# Shaping a minibinder against a DUF5072 protein

The target is a DUF5072 family protein from Nosocomiicoccus, or possibly one domain of it. The binder is a helical minibinder of 68 residues.

Target sequence: MRKLSLTDIKKVIKHLIDENTDIKFVDHVEVNQPAPFCYVEVANTVPKNTKTMFVTVYNLHLRLVSKSANSSIQHDNNIQQIEEAFTNRLILPDTLDAFNQTDTSIVADYIDPKTNERNAVIGLSLTVAYGFKTKN

Starting binder: SMRAEIASLPEDERGPALLRYLQRLREALRAFSPGQKARFRQIFEAALQELDKDDRELLRSMMENILQ

The two are predicted to dock like this:
């Protein structure tokens, strides 16, 4: 059973975002990438093995960049689209598709002083079991 | 019953067996009606009682994610 890769995570989240929002998902941020756009990072991973199963928690950050504008309405609407998209369940590769997906949370929401663009960091976690410990 | 089948296994095989159940059934479970989902929750919860706390909590969360 192979572990969930960053490439896998990007693909499944891109699919969810593309199907459920009008926000552009990018696999990396290019210089002068036009807002609005979003991308995903693995903030960290935590081993949570049980006595009988190999288990990893993937703590993910979906980062949203929106135009500054005189109001936050577009940015707030973009956040809402993302949050509503994640009410849908991710579809992981076959043998990994028995997992837990948490609700989203807002980790950060700010204006980037370098770009003068609105940024949100939306967090969620995936808990994935990767195989079975041998009997000891 | 599912519970009885799980209880007949060595303790260290029970969690993995229930995980394999969810993996094999995931597509069918997603297609269940709300009533079928409620019945499966009841059956699976009974089987979960044969696991230690950590395995039970893990597998419950995975079941609920599939049944969303």
């Amino acid at each position: 059973m192979r572990k969930l890769s960053l490439t896998d995570i990007k693909k499944v989240i891109k699919h969810l975002i593309d199907e459920n929002t009008d926000i552009k998902f990018v696999d990396h941020v290019e210089v002068n990438q036009p807002a609005p756009f979003c991308y995903v990072e693995v903030a960290n991973t935590v081993p949570k093995n049980t006595k009988t199963m190999f288990v990893t928690v993937y703590n993910l950050h979906l980062r949203l960049v929106s135009k500054s504008a005189n109001s936050s309405i577009q940015h707030d609407n973009n956040i809402q689209q993302i949050e509503e998209a994640f009410t849908n369940r991710l579809i992981l590769p076959d043998t990994l598709d028995a997992f837990n997906q948490t609700d989203t949370s807002i980790v950060a929401d700010y204006i980037d002083p370098k770009t003068n663009e609105r940024n949100a960091v939306i967090g969620l976690s995936l808990t994935v079991a990767y195989g079975f410990k041998t009997k000891n | 019953s599912m519970r009885a089948e799980i209880a007949s296994l060595p303790e260290d095989e029970r969690g993995p067996a229930l995980l394999r159940y969810l993996q094999r059934l995931r597509e069918a479970l997603r297609a269940f009606s709300p009533g079928q989902k409620a019945r499966f929750r009841q059956i699976f919860e009974a089987a979960l009682q044969e696991l230690d706390k950590d395995d039970r909590e893990l597998l419950r969360s995975m079941m609920e994610n599939i049944l969303q």

The site combines a nonpolar patch on the target (Met53, Val55, Ala98, Phe99, Ala129 and Phe132) with polar borders that include Thr50, Thr52, Arg89, Asp94, Asp97 and Asn100. The binder lays its second and fourth helices across it.

Every structure and every verdict on binding here comes from computation, with nothing measured. Each trial changes the current lead, the best design so far, and is compared with it.

## L19F

The binder's Leu19, in helix 2, rests on the target's Met53, Ala129 and Phe132. What does an aromatic ring do here?

Predicted affinity holds about level, and the starting design remains the lead. Phe19 keeps the target's Ala129 and Phe132 and reaches Phe99, but it loses Met53, as do the binder's Pro16, Leu58 and Leu59. The gains and losses seem to cancel.

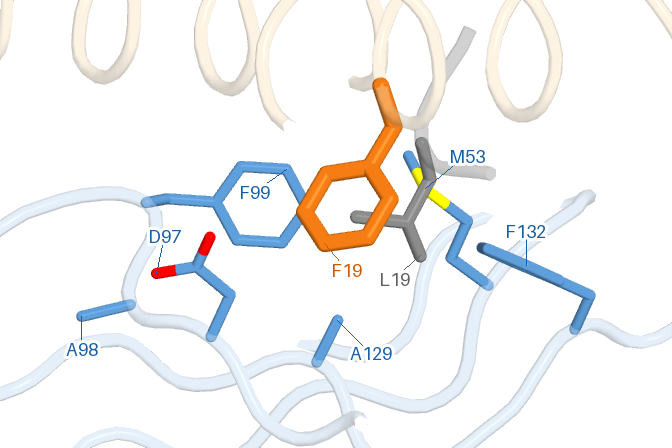
L19F near the target's Met53, Phe99, Ala129 and Phe132, with the old side chain gray, the new one orange and target residues blue. Dashes in these pictures mark polar contacts in a single prediction; the text follows the consensus of the predictions, so the two can differ.

## G15W/R26H

In binder helix 2, Gly15 grazes the target's Thr52 and Met53, while Arg26 forms salt bridges with its Asp94 and Asp97. How do tryptophan and histidine fare in their places?

Predicted affinity falls, and the model cannot place the binder reliably. Tryptophan may crowd the interface, and histidine is shorter than arginine and mostly uncharged, but either swap could be responsible.

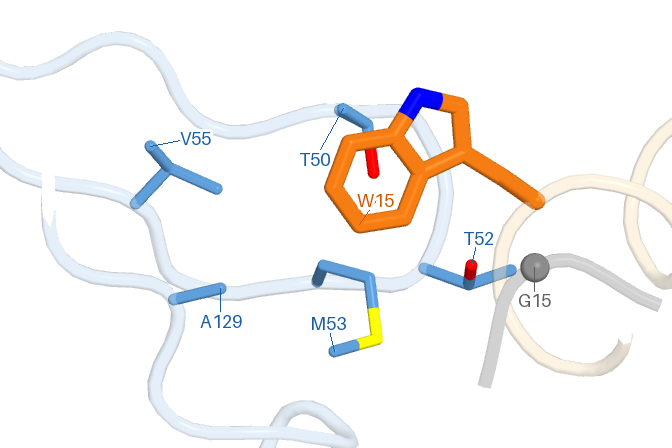
G15W beside the target's Thr50, Thr52 and Met53.

## D55L/L58F

On binder helix 4, Asp55 hydrogen-bonds to the target's Thr50 and Thr52 and touches Met53, while Leu58 lies against Met53 and Val55. What comes of making this stretch greasier and bulkier?

The pair lowers predicted affinity and leaves the binding pose uncertain. A leucine side chain cannot make aspartate's hydrogen bonds, and phenylalanine may fit poorly, though the two effects cannot be separated.

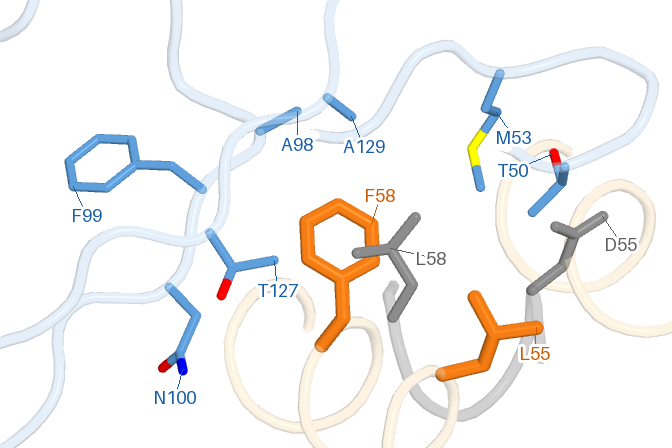
D55L/L58F near the target's Thr50, Met53 and Phe99.

## L59Y

The binder's Leu59, also in helix 4, leans on the target's Met53. How does tyrosine compare?

Predicted affinity drops, with no dependable model of the complex. A long, flat ring may be the wrong shape for the space leucine fills.

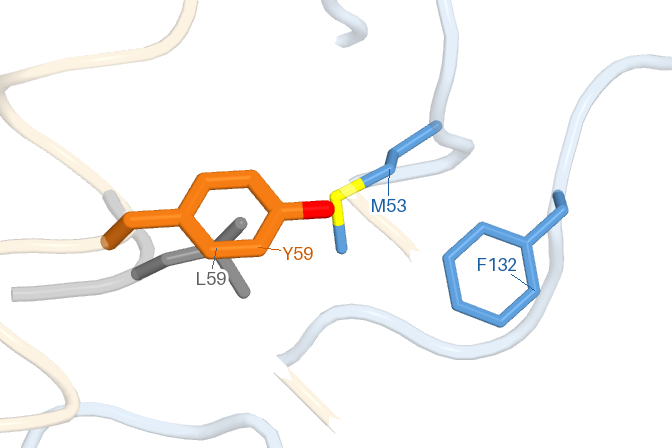
L59Y with the target's Met53 and Phe132.

## M62Q

One turn along, the binder's Met62 contacts the target's Ala98, Phe99 and Ala129. Does glutamine, similar in length but polar, change matters?

It does: predicted affinity falls, and no trustworthy pose emerges. An amide would probably give up water here without finding good hydrogen-bond partners among these nonpolar side chains.

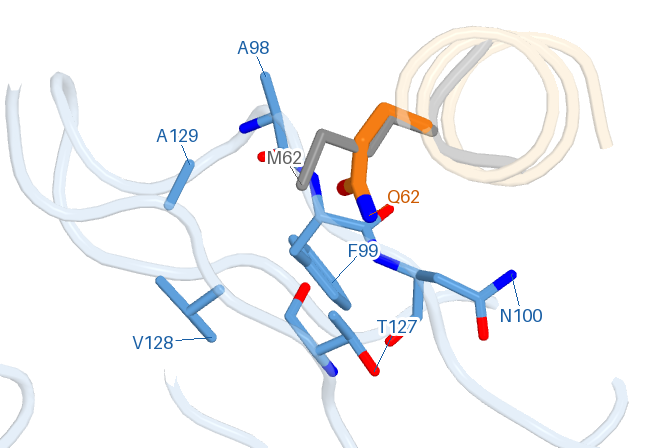
M62Q laid onto the earlier design's pose, near the target's Ala98, Phe99 and Ala129.

## L58H

The binder's Leu58 sits against the target's Met53 and Val55. What happens when it alone is swapped, for histidine?

The result is lower predicted affinity and an unsettled pose. Methionine and valine offer a polar ring little to bond with, so leucine is likely the better match in both shape and chemistry.

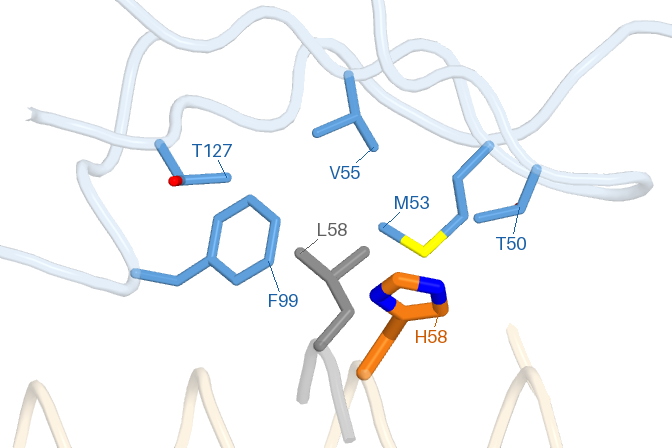
L58H near the target's Thr50, Met53 and Val55.

## D12M

Early in binder helix 2, Asp12 only brushes the target's Thr52 and Lys135. What does methionine make of this edge position?

Predicted affinity rises, and D12M becomes the current lead. Met12 settles against the target's Thr52. Threonine carries a methyl group as well as a hydroxyl, and a flexible nonpolar chain can plausibly cover it better than a short, charged one.

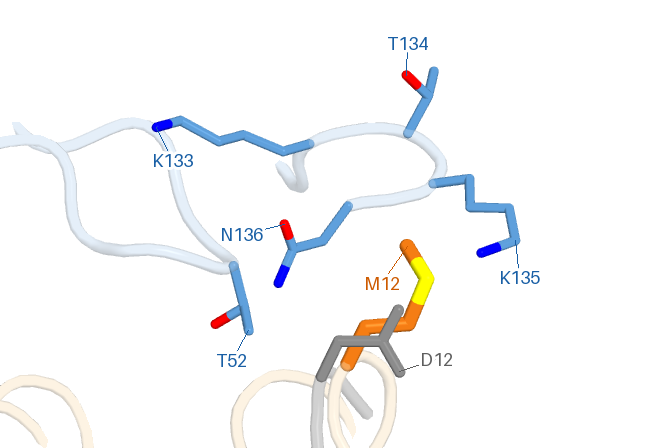
D12M beside the target's Thr52, Thr134 and Lys135.

## M12K

The binder's new Met12 rests on the target's Thr52. How does lysine, another long and flexible side chain, behave there?

Predicted affinity declines and the binder's placement becomes doubtful, so Met12 stays. The target's nearby Lys133 and Lys135 may repel the added charge. Since methionine also beats aspartate, the position seems to prefer a nonpolar chain to either charge.

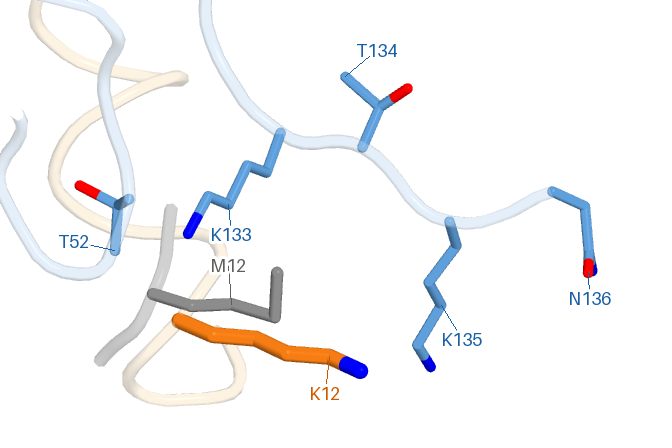
M12K with the target's Thr52, Lys133 and Lys135.

## R26Y

In the current lead, the binder's Arg26 lies against the target's Asp97 and forms a salt bridge with it. What follows if tyrosine takes over?

Predicted affinity is essentially unchanged, and the swap is not kept. Tyr26 turns to the target's Arg89, packing against it and making a hydrogen bond, while the binder's Arg30 also loses its salt bridge to Asp97. One set of polar contacts appears to substitute for another.

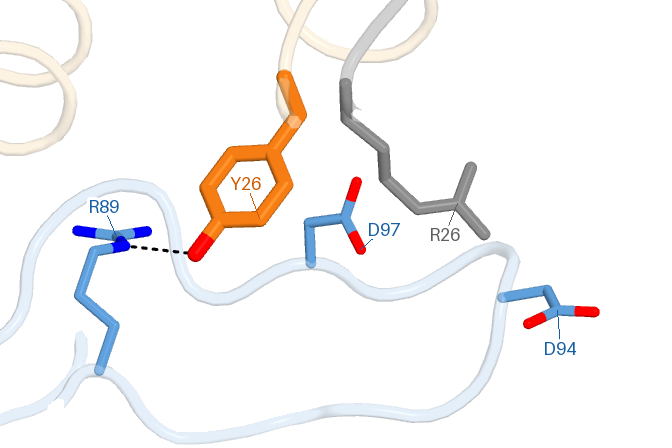
R26Y near the target's Arg89, Asp94 and Asp97.

## D52Q

The binder's Asp52, in the loop before helix 4, forms a salt bridge with the target's Lys51. What is the effect of a neutral glutamine?

Predicted affinity falls sharply, and the complex can no longer be modelled with confidence. Losing the charge pair is one likely cause. Aspartate also often stabilizes the start of a helix, so the binder's own shape may suffer.

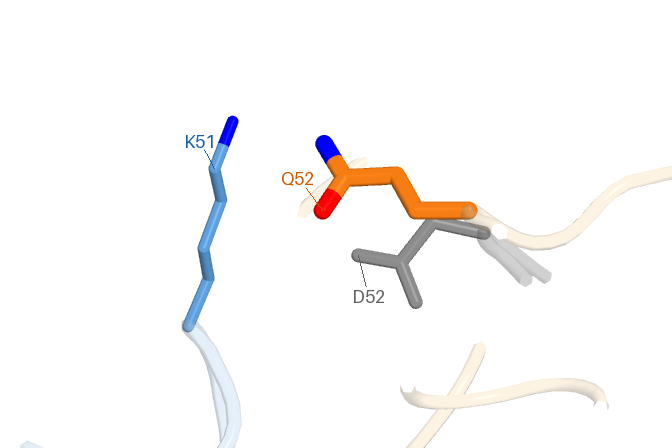
D52Q and the target's Lys51.

## D54S

Near the start of binder helix 4, Asp54 touches the target's Thr50. How does the smaller, uncharged serine do?

This swap raises predicted affinity and joins D12M in the current lead. Ser54 keeps the contact with Thr50 and adds a hydrogen bond to the backbone of the target's Lys51. Nearby, the binder's Asp55 gains a bond to the target's Thr52 backbone, and its Leu58 reaches Thr50. Serine seems to let the helix sit closer to this loop, although some packing on the target's Phe99 and Asn100 is lost.

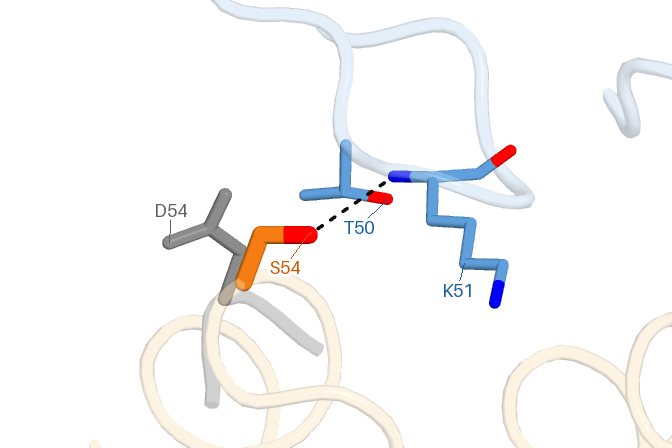
D54S beside the target's Thr50 and Lys51.

## Q68Y

The binder's last residue, Gln68, makes no lasting contact with the target. What does a tyrosine at the tip do?

Predicted affinity goes down, even though Tyr68 now lies against the target's Arg89. The contacts do not explain the loss, a reminder that touching more of the target need not improve a design.

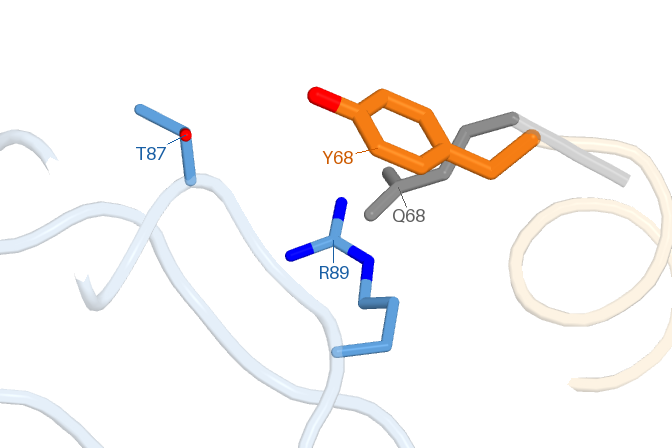
Q68Y near the target's Thr87 and Arg89.

## E11Q/L22R

In binder helix 2, Glu11 forms a salt bridge with the target's Lys51, while Leu22 has no consistent target contact. What if the first loses its charge and the second gains one?

A steep fall in predicted affinity follows, with no reliable pose. Glutamine cannot keep the salt bridge, and arginine may disturb packing between the binder's own helices. The trial does not tell these possibilities apart.

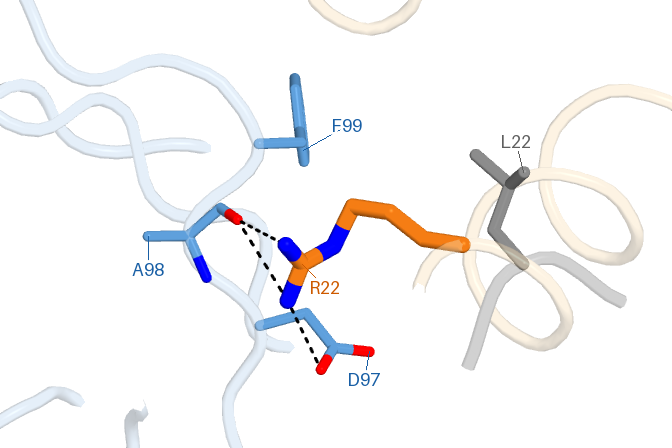
L22R near the target's Asp97, Ala98 and Phe99.

## L59M

The binder's Leu59 still contacts the target's Met53. How much difference does another nonpolar residue, methionine, make?

Predicted affinity drops a long way, and the pose is left in doubt. With tyrosine also faring badly, the position seems to need leucine's compact, branched shape, though the contacts alone do not account for so large a loss.

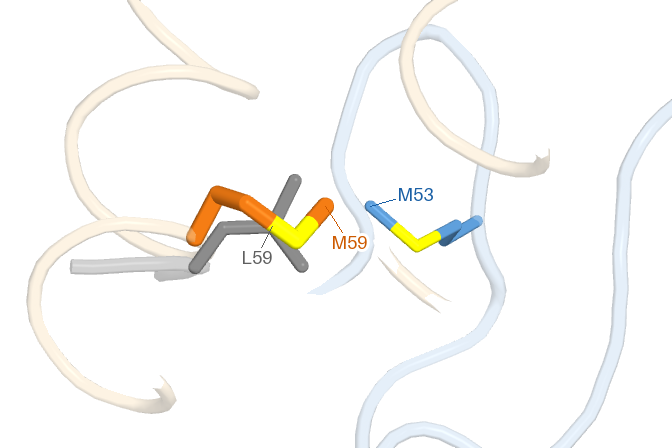
L59M with the target's Met53.

## M62E

In the current lead, the binder's Met62 covers the target's Ala98 and Phe99. What does a negatively charged glutamate do there?

Predicted affinity falls. Glu62 leaves those residues to hydrogen-bond with the target's Asn100, and the interface shifts: the binder's Leu19 loses the target's Phe132, and its Arg26 loses Asp97. New polar contacts elsewhere do not compensate. As with glutamine, a polar tip seems a poor trade for nonpolar packing.

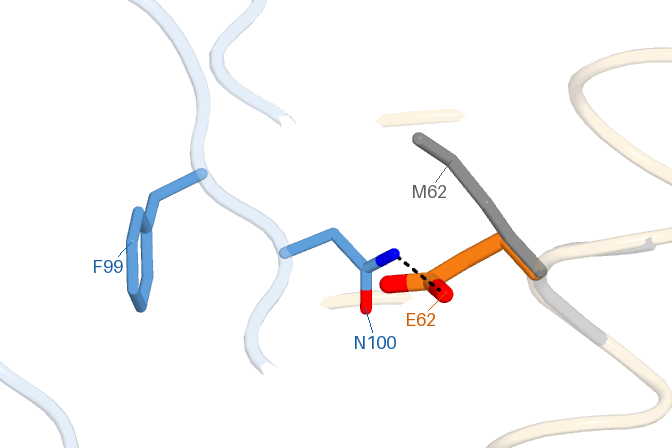
M62E near the target's Phe99 and Asn100, with the old binder laid onto the new pose.

## L19Y/I66L

The binder's Leu19 now touches the target's Met53, Ala98 and Phe132, while Ile66, late in helix 4, hardly reaches the target's Arg89. How do tyrosine and leucine work in these places?

Predicted affinity rises substantially, and both swaps enter the current lead. Tyr19 keeps leucine's partners, adds the target's Met1 and Ala129, and hydrogen-bonds to the Thr95 backbone. Leu66 settles on Arg89, and the binder's Gln23 gains a bond to the target's Asp94 backbone. A ring that spans the patch and anchors its hydroxyl is an appealing explanation, but the gain belongs to the pair.

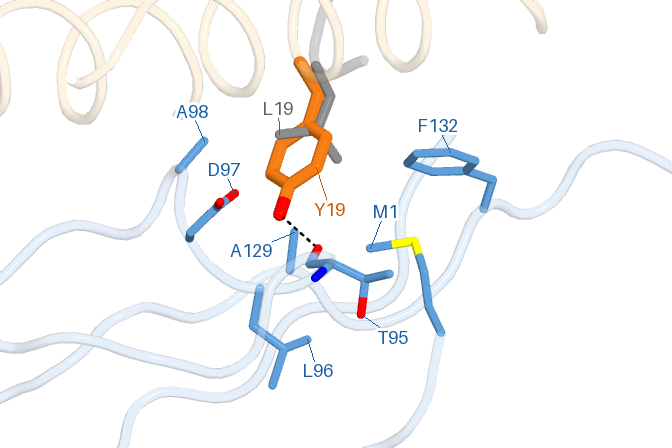
L19Y among the target's Met1, Thr95, Ala98, Ala129 and Phe132.

## Y19F/D55E

The binder's Tyr19 spans the nonpolar patch and bonds to the target's Thr95 backbone, and its Asp55 bonds to the target's Thr50 and Thr52. What happens when the first loses its hydroxyl and the second grows by one carbon?

Down goes predicted affinity. Phe19 preserves the packing but lacks the bond to Thr95. Glu55 keeps its hydrogen bonds, although the binder's Asp52 and Ser54 lose packing on the target's Lys51 and Thr50, respectively. A role for the hydroxyl fits the earlier finding that phenylalanine only matches leucine, but the longer acid may contribute too.

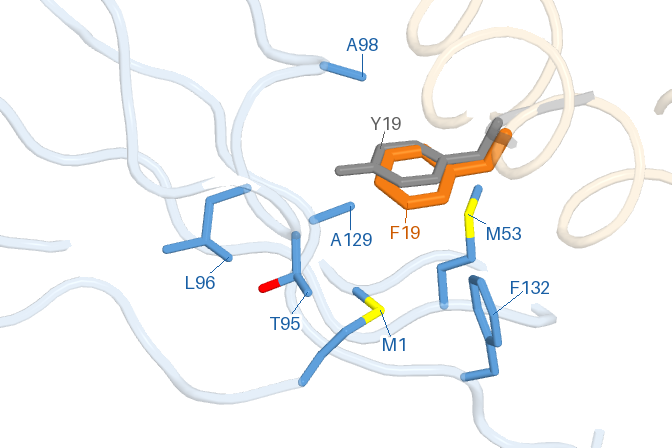
Y19F near the target's Met53, Thr95, Ala129 and Phe132.

## Y19M

The binder's Tyr19 reaches the target's Met1, Met53, Ala98, Ala129 and Phe132, as well as the Thr95 backbone. How does methionine compare, with everything else held fixed?

Predicted affinity falls heavily. Met19 retains only Met53 and Phe132, and the binder's Gln23 loses its bond to the target's Asp94 backbone. Since Leu66 is still present, this trial shows that tyrosine itself matters, probably through its breadth and its hydroxyl together.

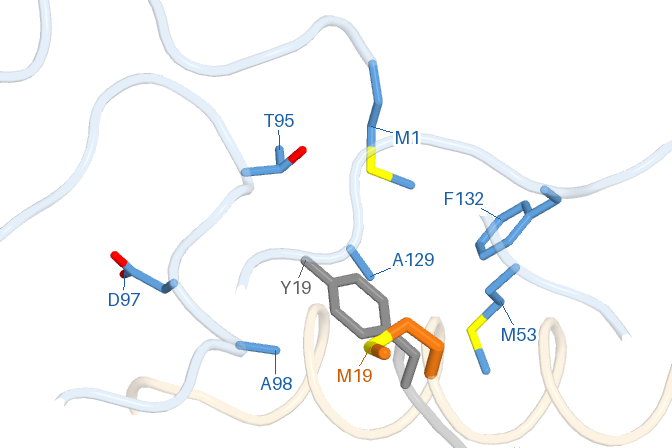
Y19M with the target's Met1, Met53, Thr95 and Phe132.

## E11G/G15I

The binder's Glu11 pairs with the target's Lys51, and its Gly15 just skims the target's Thr52 and Met53. What results from removing one side chain and adding another a turn away?

The loss in predicted affinity is large, and no convincing pose is found. Glycine gives up the salt bridge and may loosen the helix, while isoleucine may hold it away from the target. Either could explain the result.

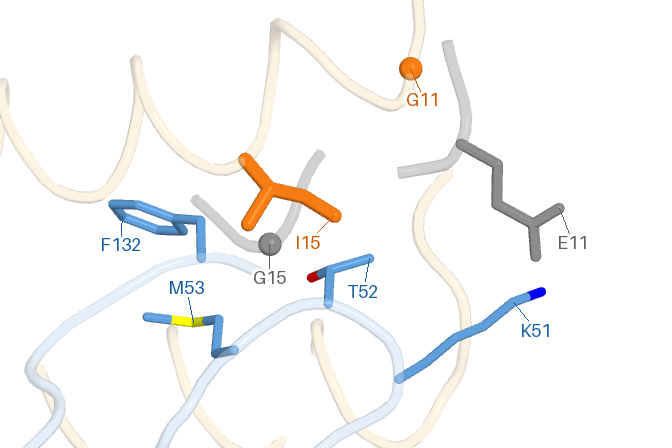
E11G/G15I near the target's Lys51, Thr52 and Met53.

## What this target wants

The best design carries D12M/L19Y/D54S/I66L. Its predicted affinity is far above that of the starting binder, and its interface is modelled with confidence.

Final binder: SMRAEIASLPEMERGPALYRYLQRLREALRAFSPGQKARFRQIFEAALQELDKSDRELLRSMMENLLQ

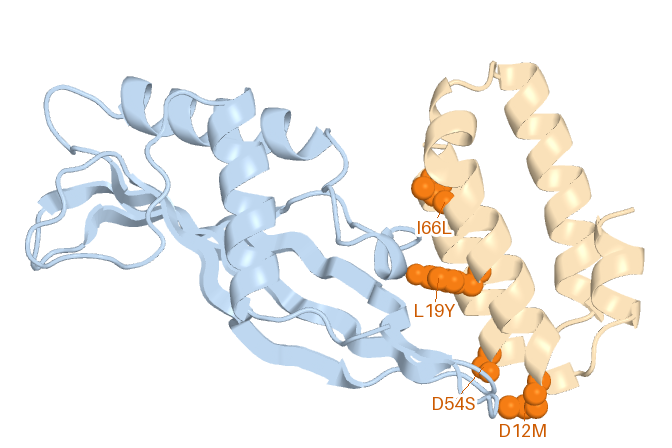
The final complex, with the target pale blue, the binder pale orange and the side chains that differ from the start as orange spheres.

At the center, the predictions favor tyrosine at binder position 19, covering the target's nonpolar patch and bonding to its Thr95 backbone. Around it they favor the binder's Leu58 and Leu59 against the target's Met53, and its Met62 against Ala98 and Phe99. Polar residues at 58 or 62 are best avoided, and at 59 even methionine does poorly.

Along the target's loop from Thr50 to Thr52, the predictions favor an uncharged, nonpolar Met12, a small hydrogen-bonding Ser54 and an acidic Asp52 on the binder. Keeping the binder's Glu11, Gly15, Leu22 and Asp55 is prudent, although each was changed only alongside another swap.

The border near the target's Arg89 and Asp97 looks more flexible, with arginine and tyrosine about equal at binder position 26. The binder's Leu66 rests on Arg89, but its separate value is untested, and tyrosine at 68 lowers predicted affinity despite reaching the same residue. Overall, the predictions favor well-fitted nonpolar side chains with hydrogen bonds to the target's backbone beside them, while added bulk alone brings no gain.